Student: Which surface of the antirestriction protein ArdA does this minibinder cover?

Tutor: In the models, a patch of strands and adjoining loops, with a helix at its edge. Every structure and outcome here comes from computation, not measurement.

Student: The target's sequence is: MTTLYAQPYDISAGGFYFKSKEEYSLKSKSLVNDYGQPVEEFEMQFIDGDSLDCALFAALDVHQGDIEGYFQAVEEWDDTDKIKVIIAVGEAGYRFNISKDSPDRFDVELYECVRMSDLAEQFVAEGLYGVIPETLRNYIDYEAIGRDLSMDYAQVTVDGTPYIYRCA

The 75-residue binder starts as: MSRELILKVLERHFKAIDEYAEEVGGGPSVSFFERTANFAVSRVIRLLKIEDKESLDLLEKKKDEKVEKYIEENN

Computed backbone of the complex, before any changes:
Amino acid sequence: MTTLYAQPYDISAGGFYFKSKEEYSLKSKSLVNDYGQPVEEFEMQFIDGDSLDCALFAALDVHQGDIEGYFQAVEEWDDTDKIKVIIAVGEAGYRFNISKDSPDRFDVELYECVRMSDLAEQFVAEGLYGVIPETLRNYIDYEAIGRDLSMDYAQVTVDGTPYIYRCA
Amino acid sequence: MSRELILKVLERHFKAIDEYAEEVGGGPSVSFFERTANFAVSRVIRLLKIEDKESLDLLEKKKDEKVEKYIEENN
């Protein structure tokens, strides 16, 4: 359940909490200030929900025009898509139009690990460096491989979870 | 910035919390209510650009009273 707050810029009006685009539309259309004037402009604030959805809200810099797209993303995107958008937009600075774009527009390699040497171990185990004779496996310098990987990959923490990523 | 304006704006934000609390089945937890009341104070401070100690103390006092009332009503 995701709860947002619509804060009027007009100090003569109170804001409201909402949990859906329908509720936002209903409450925003009926809001008047102390002088009976319609209130049309709001700052959007994240109040409660999954911490990953909070991170997505922040990375997208959600404003009142984004409400429909944001709730659709919260409901329809899996965690991987949310994390990729958070990284591409929030860390790498790519632009994203929540009304037109999908997470698929970003080619983000994503690995849940802390150190580049951890990624190196994973790549070796997956065979990306070919078949390694059993007698040599204990001599692999994963730190050296990790240093080479650092030329293309970056570290980030999203919602308390460490990732290593590369944007294509 | 008059005390009356500060309290009027704060009461408006507290009313929004009360309306939200009525929409939540069983009412929100005390922890959630207190967090939301703290956010309401922060909103008023930012909107009115409050910097003076007396106004900040007033807001904190009213928030504490609001939370205490909620605790009494939900025990």

What happens to affinity with the swap Phe32Tyr, in the binder's second helix?

Tutor: The starting design, our first template, has no reliable pose, so Phe32's contacts are unknown. Predicted affinity falls. The variant cannot be placed reliably either, leaving the loss unexplained. The template changes only when a step improves on it.

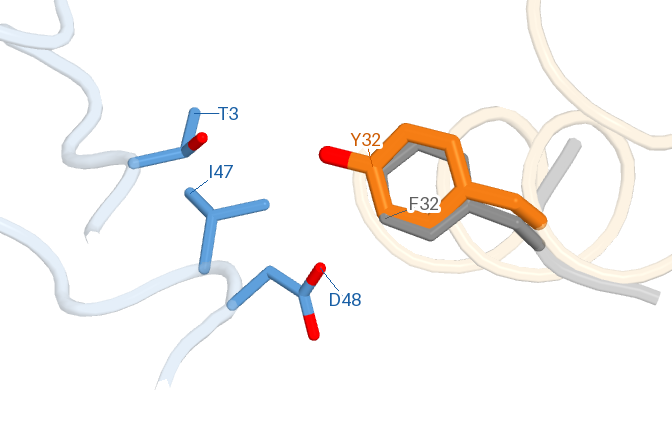
Phe32Tyr near target Thr3, Ile47 and Asp48, with the old side chain gray, the new one orange and target residues blue. These views use one predicted model apiece and draw its polar contacts as dashes; the description keeps to bonds found in a majority of the models.

Student: How does His13Gln, in the first helix, alter the interaction?

Tutor: His13 likewise has no contacts we can trust. The predicted interaction is enhanced, and this becomes the template. Gln13 hydrogen-bonds to target Tyr5 and Gln7, so its amide probably suits these polar strand residues.

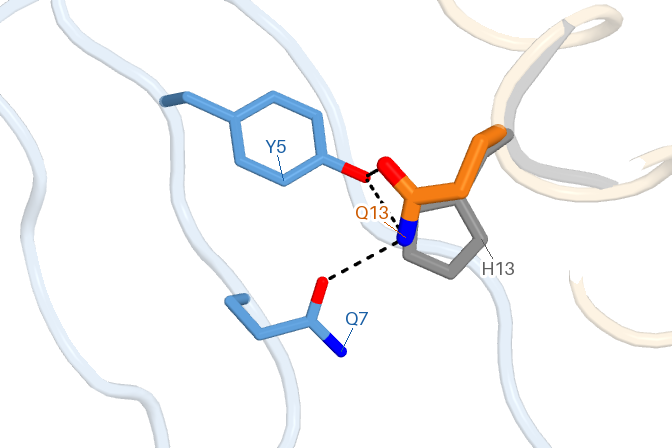
His13Gln beside target Tyr5 and Gln7.

Student: Is Leu47Met likely to harm binding?

Tutor: Binder Leu47, in the second helix, rests against target Ile11. The swap is predicted to be beneficial, and it is kept. Met47 lies against target Gln7 instead, perhaps because its flexible, unbranched chain reaches the strand more easily.

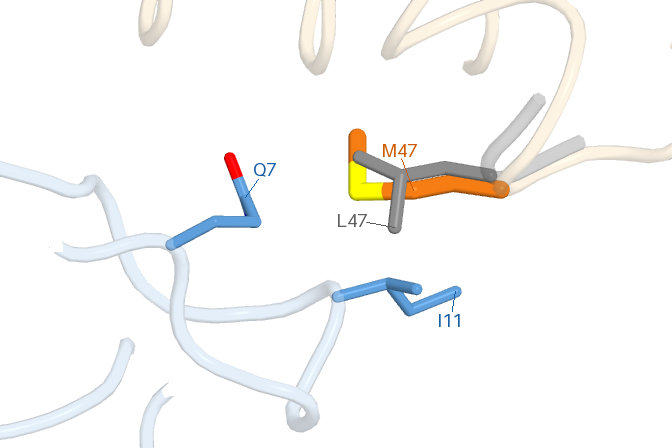
Leu47Met with target Gln7 and Ile11.

Student: What's Thr36Ser likely to do to binding?

Tutor: Thr36, on that same helix, leans on target Tyr17. The prediction is little change, so threonine stays. Serine only grazes the ring, while binder Ala16 loses touch with target Tyr17 and binder Met47 with target Gln7. Those contacts seem dispensable here.

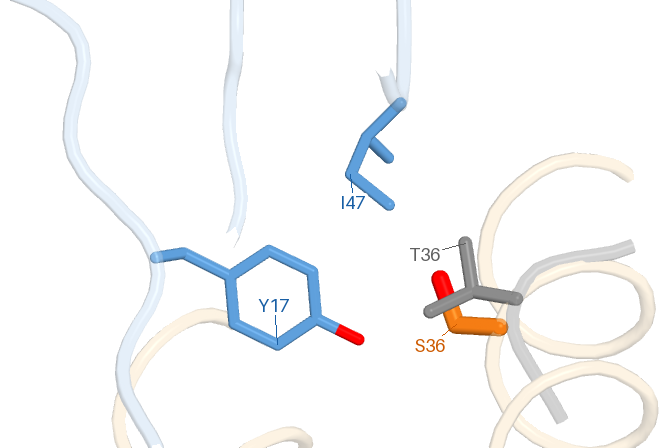
Thr36Ser near target Tyr17 and Ile47.

Student: Is Glu23Asp harmful or helpful to the complex?

Tutor: The binder's Glu23, in the first helix, forms a salt bridge with target Lys27, close to the target's own negatively charged Glu23. The swap is modelled as harmful. Aspartate retains both the bridge and the like-charged neighbor, but binder Tyr20 comes away from target Lys19. A shorter chain may have to shift the helix to hold the bridge.

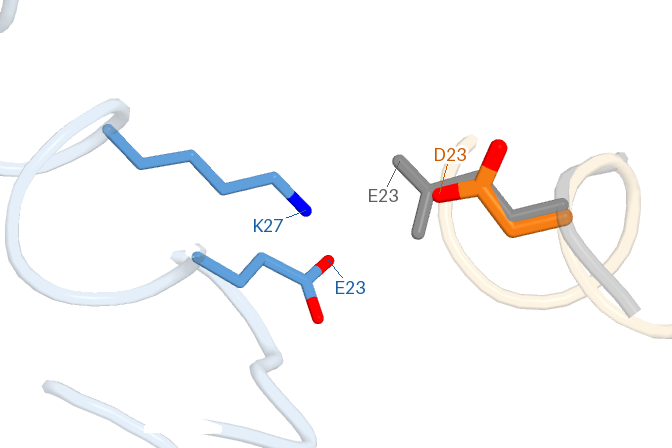
Binder Glu23Asp with target Glu23 and Lys27.

Student: What happens to affinity when Arg43Phe is introduced?

Tutor: Arg43, in the second helix, lies against target Tyr5 and hydrogen-bonds to target Gln45. Predicted affinity falls sharply, and no dependable pose remains. Phenylalanine offers a packing surface but no hydrogen-bond donor, which may be the trouble.

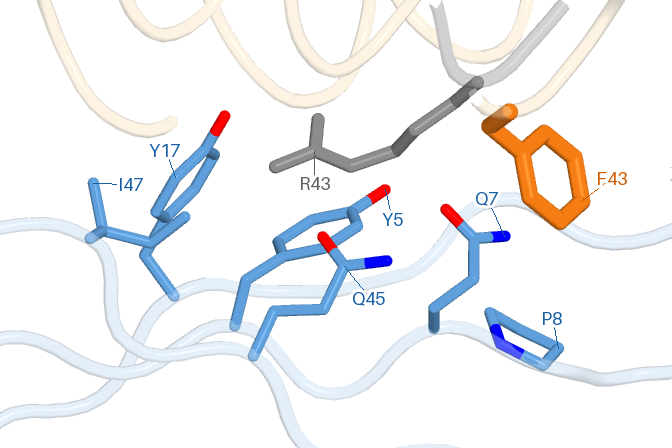
Arg43Phe among target Tyr5, Gln7, Tyr17, Gln45 and Ile47.

Student: How does Ala16Tyr alter the interaction?

Tutor: Ala16, in the first helix, sits against target Tyr17. The computed interaction is greatly diminished, and the binder's placement becomes uncertain. A large ring probably cannot fit where a methyl group sits.

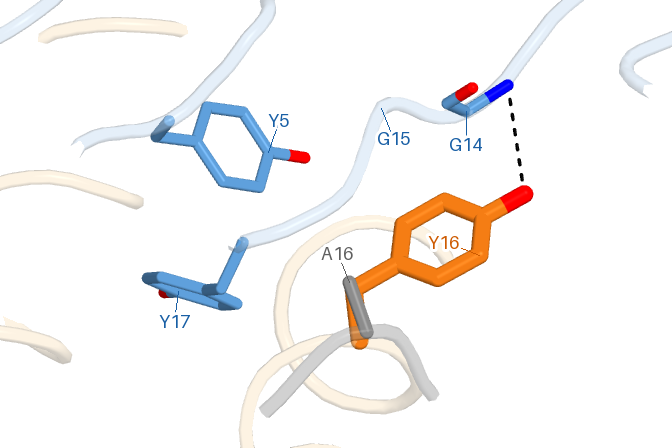
Ala16Tyr with target Tyr5, Gly14, Gly15 and Tyr17.

Student: Is Glu23Gln in the binder likely to be harmful, given that glutamate's salt bridge to target Lys27?

Tutor: Yes, harm is predicted. Glutamine removes the repulsion from target Glu23 but makes only a hydrogen bond to Lys27. Binder Arg35 also loses its bond to the backbone of target Ile47, and binder Met47 leaves target Gln7. Together with the aspartate result, this suggests that both charge and length matter.

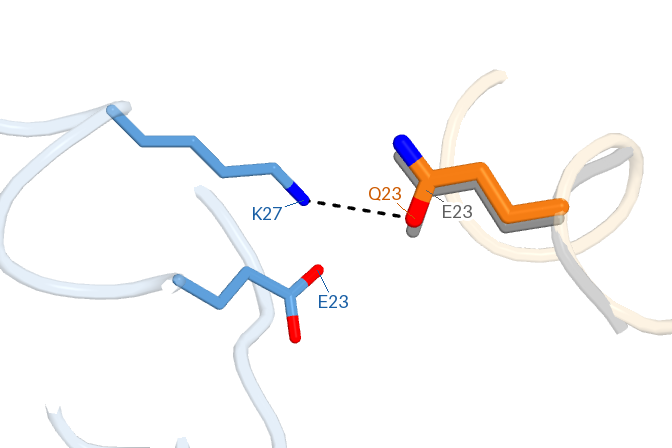
Binder Glu23Gln with target Glu23 and Lys27.

Student: What's Lys8Phe likely to do to binding?

Tutor: Lys8, in the first helix, pairs with Asp34 on a target loop. The swap is expected to diminish binding. Phenylalanine merely brushes Asp34, and binder Met47 loses contact with target Gln7. The missing salt bridge is the likely cost.

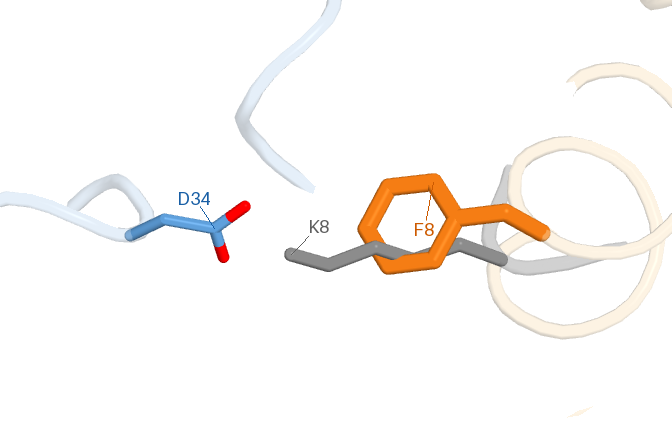
Lys8Phe beside target Asp34.

Student: Is Ala16Thr harmful or helpful, where alanine meets target Tyr17?

Tutor: Very harmful, by the prediction, with no trustworthy pose. Threonine is only modestly larger, but it branches right beside the backbone, which may crowd a tight spot and is less favorable in a helix.

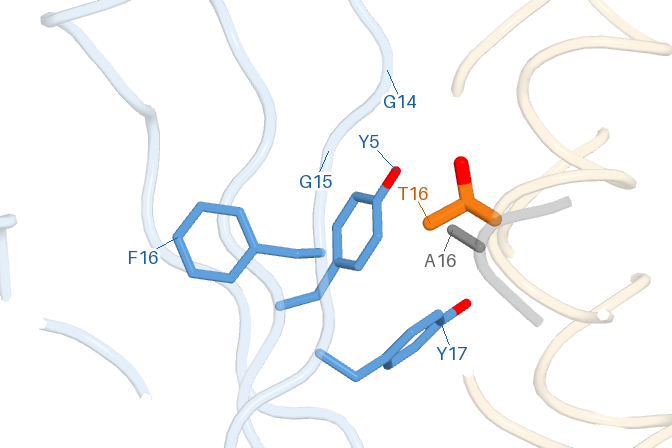
Ala16Thr with target Tyr5, Gly14, Gly15, Phe16 and Tyr17.

Student: What happens to affinity with Arg12Trp?

Tutor: From the first helix, Arg12 hydrogen-bonds to the backbone of target Ile11, runs along target Ser12, Ala13 and Gly14, and forms a salt bridge with target Asp34. Computed affinity drops steeply, and the model finds no convincing arrangement. Tryptophan presumably cannot replace that combination of reach, donors and charge.

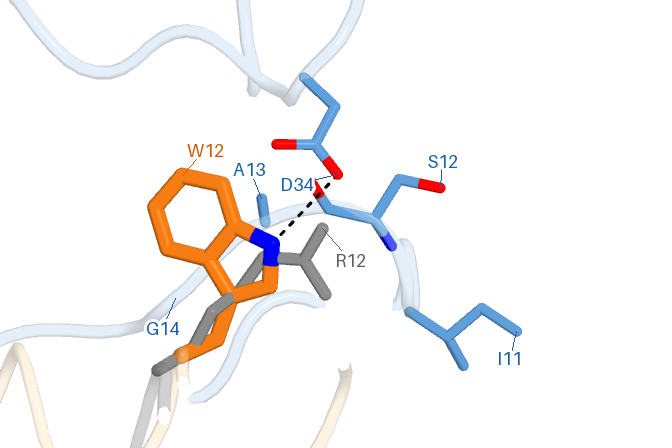
Arg12Trp with target Ile11, Ser12, Ala13, Gly14 and Asp34.

Student: How does Asn38Asp alter the interaction?

Tutor: Asn38, in the second helix, makes no consistent contact with the target. The modelled interaction is enhanced, and the swap joins the template. Asp38 has no lasting partner on the target either, so contacts do not explain the gain.

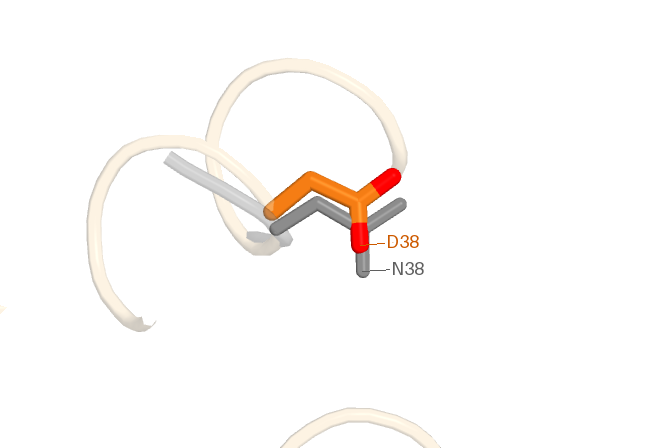
Asn38Asp on the binder, with no target residue near enough to draw.

Student: Is Arg12Glu likely to harm binding?

Tutor: In this template, Arg12 keeps its loop contacts and salt bridge and also bonds to the backbone of target Ser12. Severe harm is predicted, and the pose is no longer credible. Glutamate cannot donate those hydrogen bonds and would probably repel target Asp34.

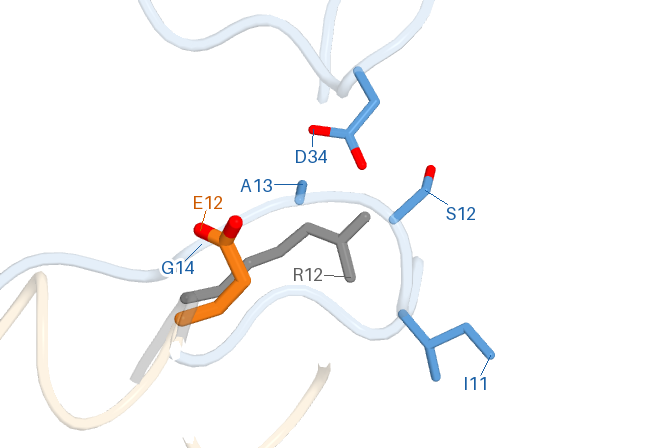
Arg12Glu with target Ile11, Ser12, Ala13, Gly14 and Asp34.

Student: What's Thr36Glu likely to do, with threonine still resting on target Tyr17?

Tutor: It is expected to enhance binding, and this step gives a new template. Glu36 hydrogen-bonds to target Tyr17 and lies against both that ring and target Ile47. Its length and carboxylate plausibly allow a bond that threonine and serine cannot reach.

Other contacts shift too. Binder Arg43 now touches target Gln7, binder Arg46 hydrogen-bonds to it, and binder Met47 meets target Ile11. Meanwhile binder Gln13 loses its bond to target Gln7, binder Arg35 its salt bridge to target Asp48, and binder Phe39 its contact with target Ile47.

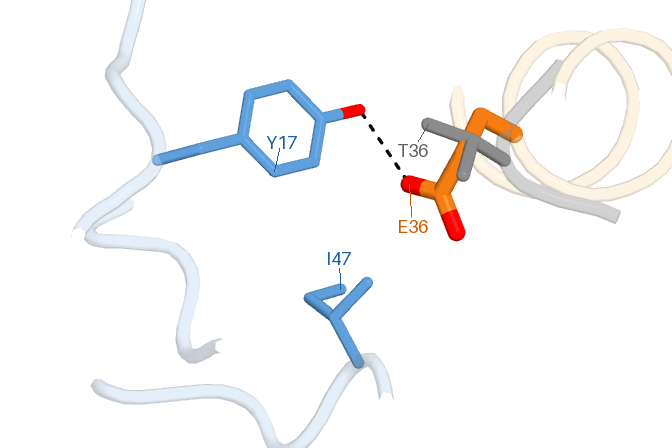
Thr36Glu beside target Tyr17 and Ile47.

Student: Is Ala16Lys harmful or helpful to the complex?

Tutor: Ala16 now sits against target Tyr5. The swap is predicted to be harmful, though a pose survives. Lysine lies over target Gly14 and Gly15. Binder Gln13 trades target Tyr5 for Gln7, binder Ile17 leaves target Tyr17, and binder Glu23 loses its bridge to target Lys27. Lysine can perhaps bend out of this tight spot better than tyrosine or threonine, while still disturbing the helix's fit.

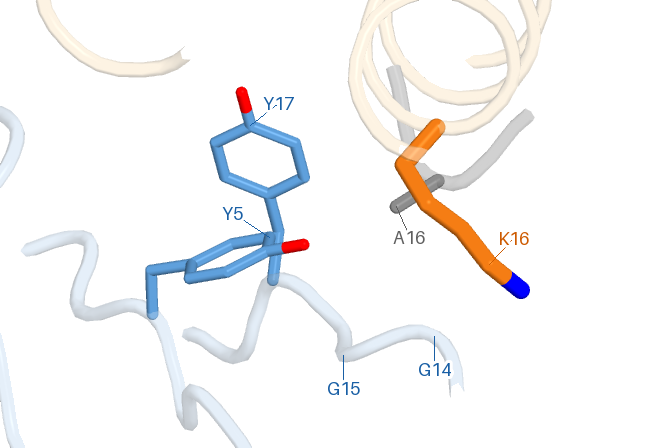
Ala16Lys with target Tyr5, Gly14, Gly15 and Tyr17.

Student: What happens to affinity when Leu5Glu is introduced?

Tutor: Leu5, in the first helix, has no regular contact with the target. Predicted affinity holds roughly steady, so leucine stays. Glu5 finds no stable partner either. Binder Arg43 and Arg46 lose their contacts with target Gln7, apparently at little cost.

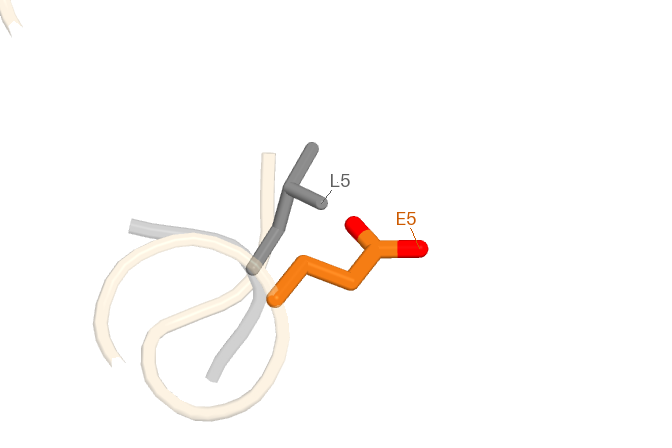
Leu5Glu on the binder, with no target residue near enough to draw.

Student: Which design is best overall?

Tutor: The template carrying His13Gln, Leu47Met, Asn38Asp and Thr36Glu. It is predicted to bind far better than the start, with a confidently modelled interface.

Its sequence is: MSRELILKVLERQFKAIDEYAEEVGGGPSVSFFEREADFAVSRVIRMLKIEDKESLDLLEKKKDEKVEKYIEENN

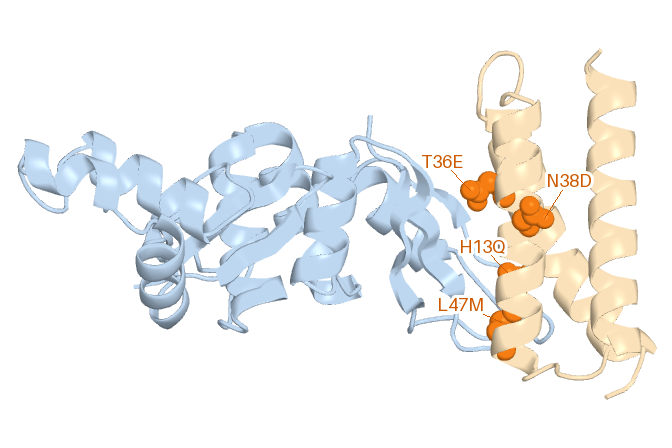
The final complex, with the target pale blue, the binder pale orange and side chains that differ from the start as orange spheres.

Student: So what does this target want from a binder?

Tutor: On the first helix, the predictions favor Arg12 for the target's loop backbone and Asp34, a positive side chain at position 8, an amide at 13 for target Tyr5, and a small alanine at 16. At 23 they favor glutamate's reach and charge toward target Lys27. Binder Ile17 and Tyr20 cover target Tyr17, though no swap tests them.

On the second helix, they favor Glu36 for target Tyr17, Arg43 for target Tyr5 and Gln45, and a flexible methionine at 47 by target Ile11. Phe32 lies against target Ile47 and Asp48. Binder Arg35 bonds to the backbone of target Ile47, and binder Arg46 pairs with target Glu43, both untested.

The predictions argue most strongly against replacing the binder's Arg12 or Arg43, or putting a ring or branch at 16. They also disfavor lysine at 16, phenylalanine at 8, shortening or neutralizing the binder's Glu23 and, at least in the starting design, tyrosine at 32.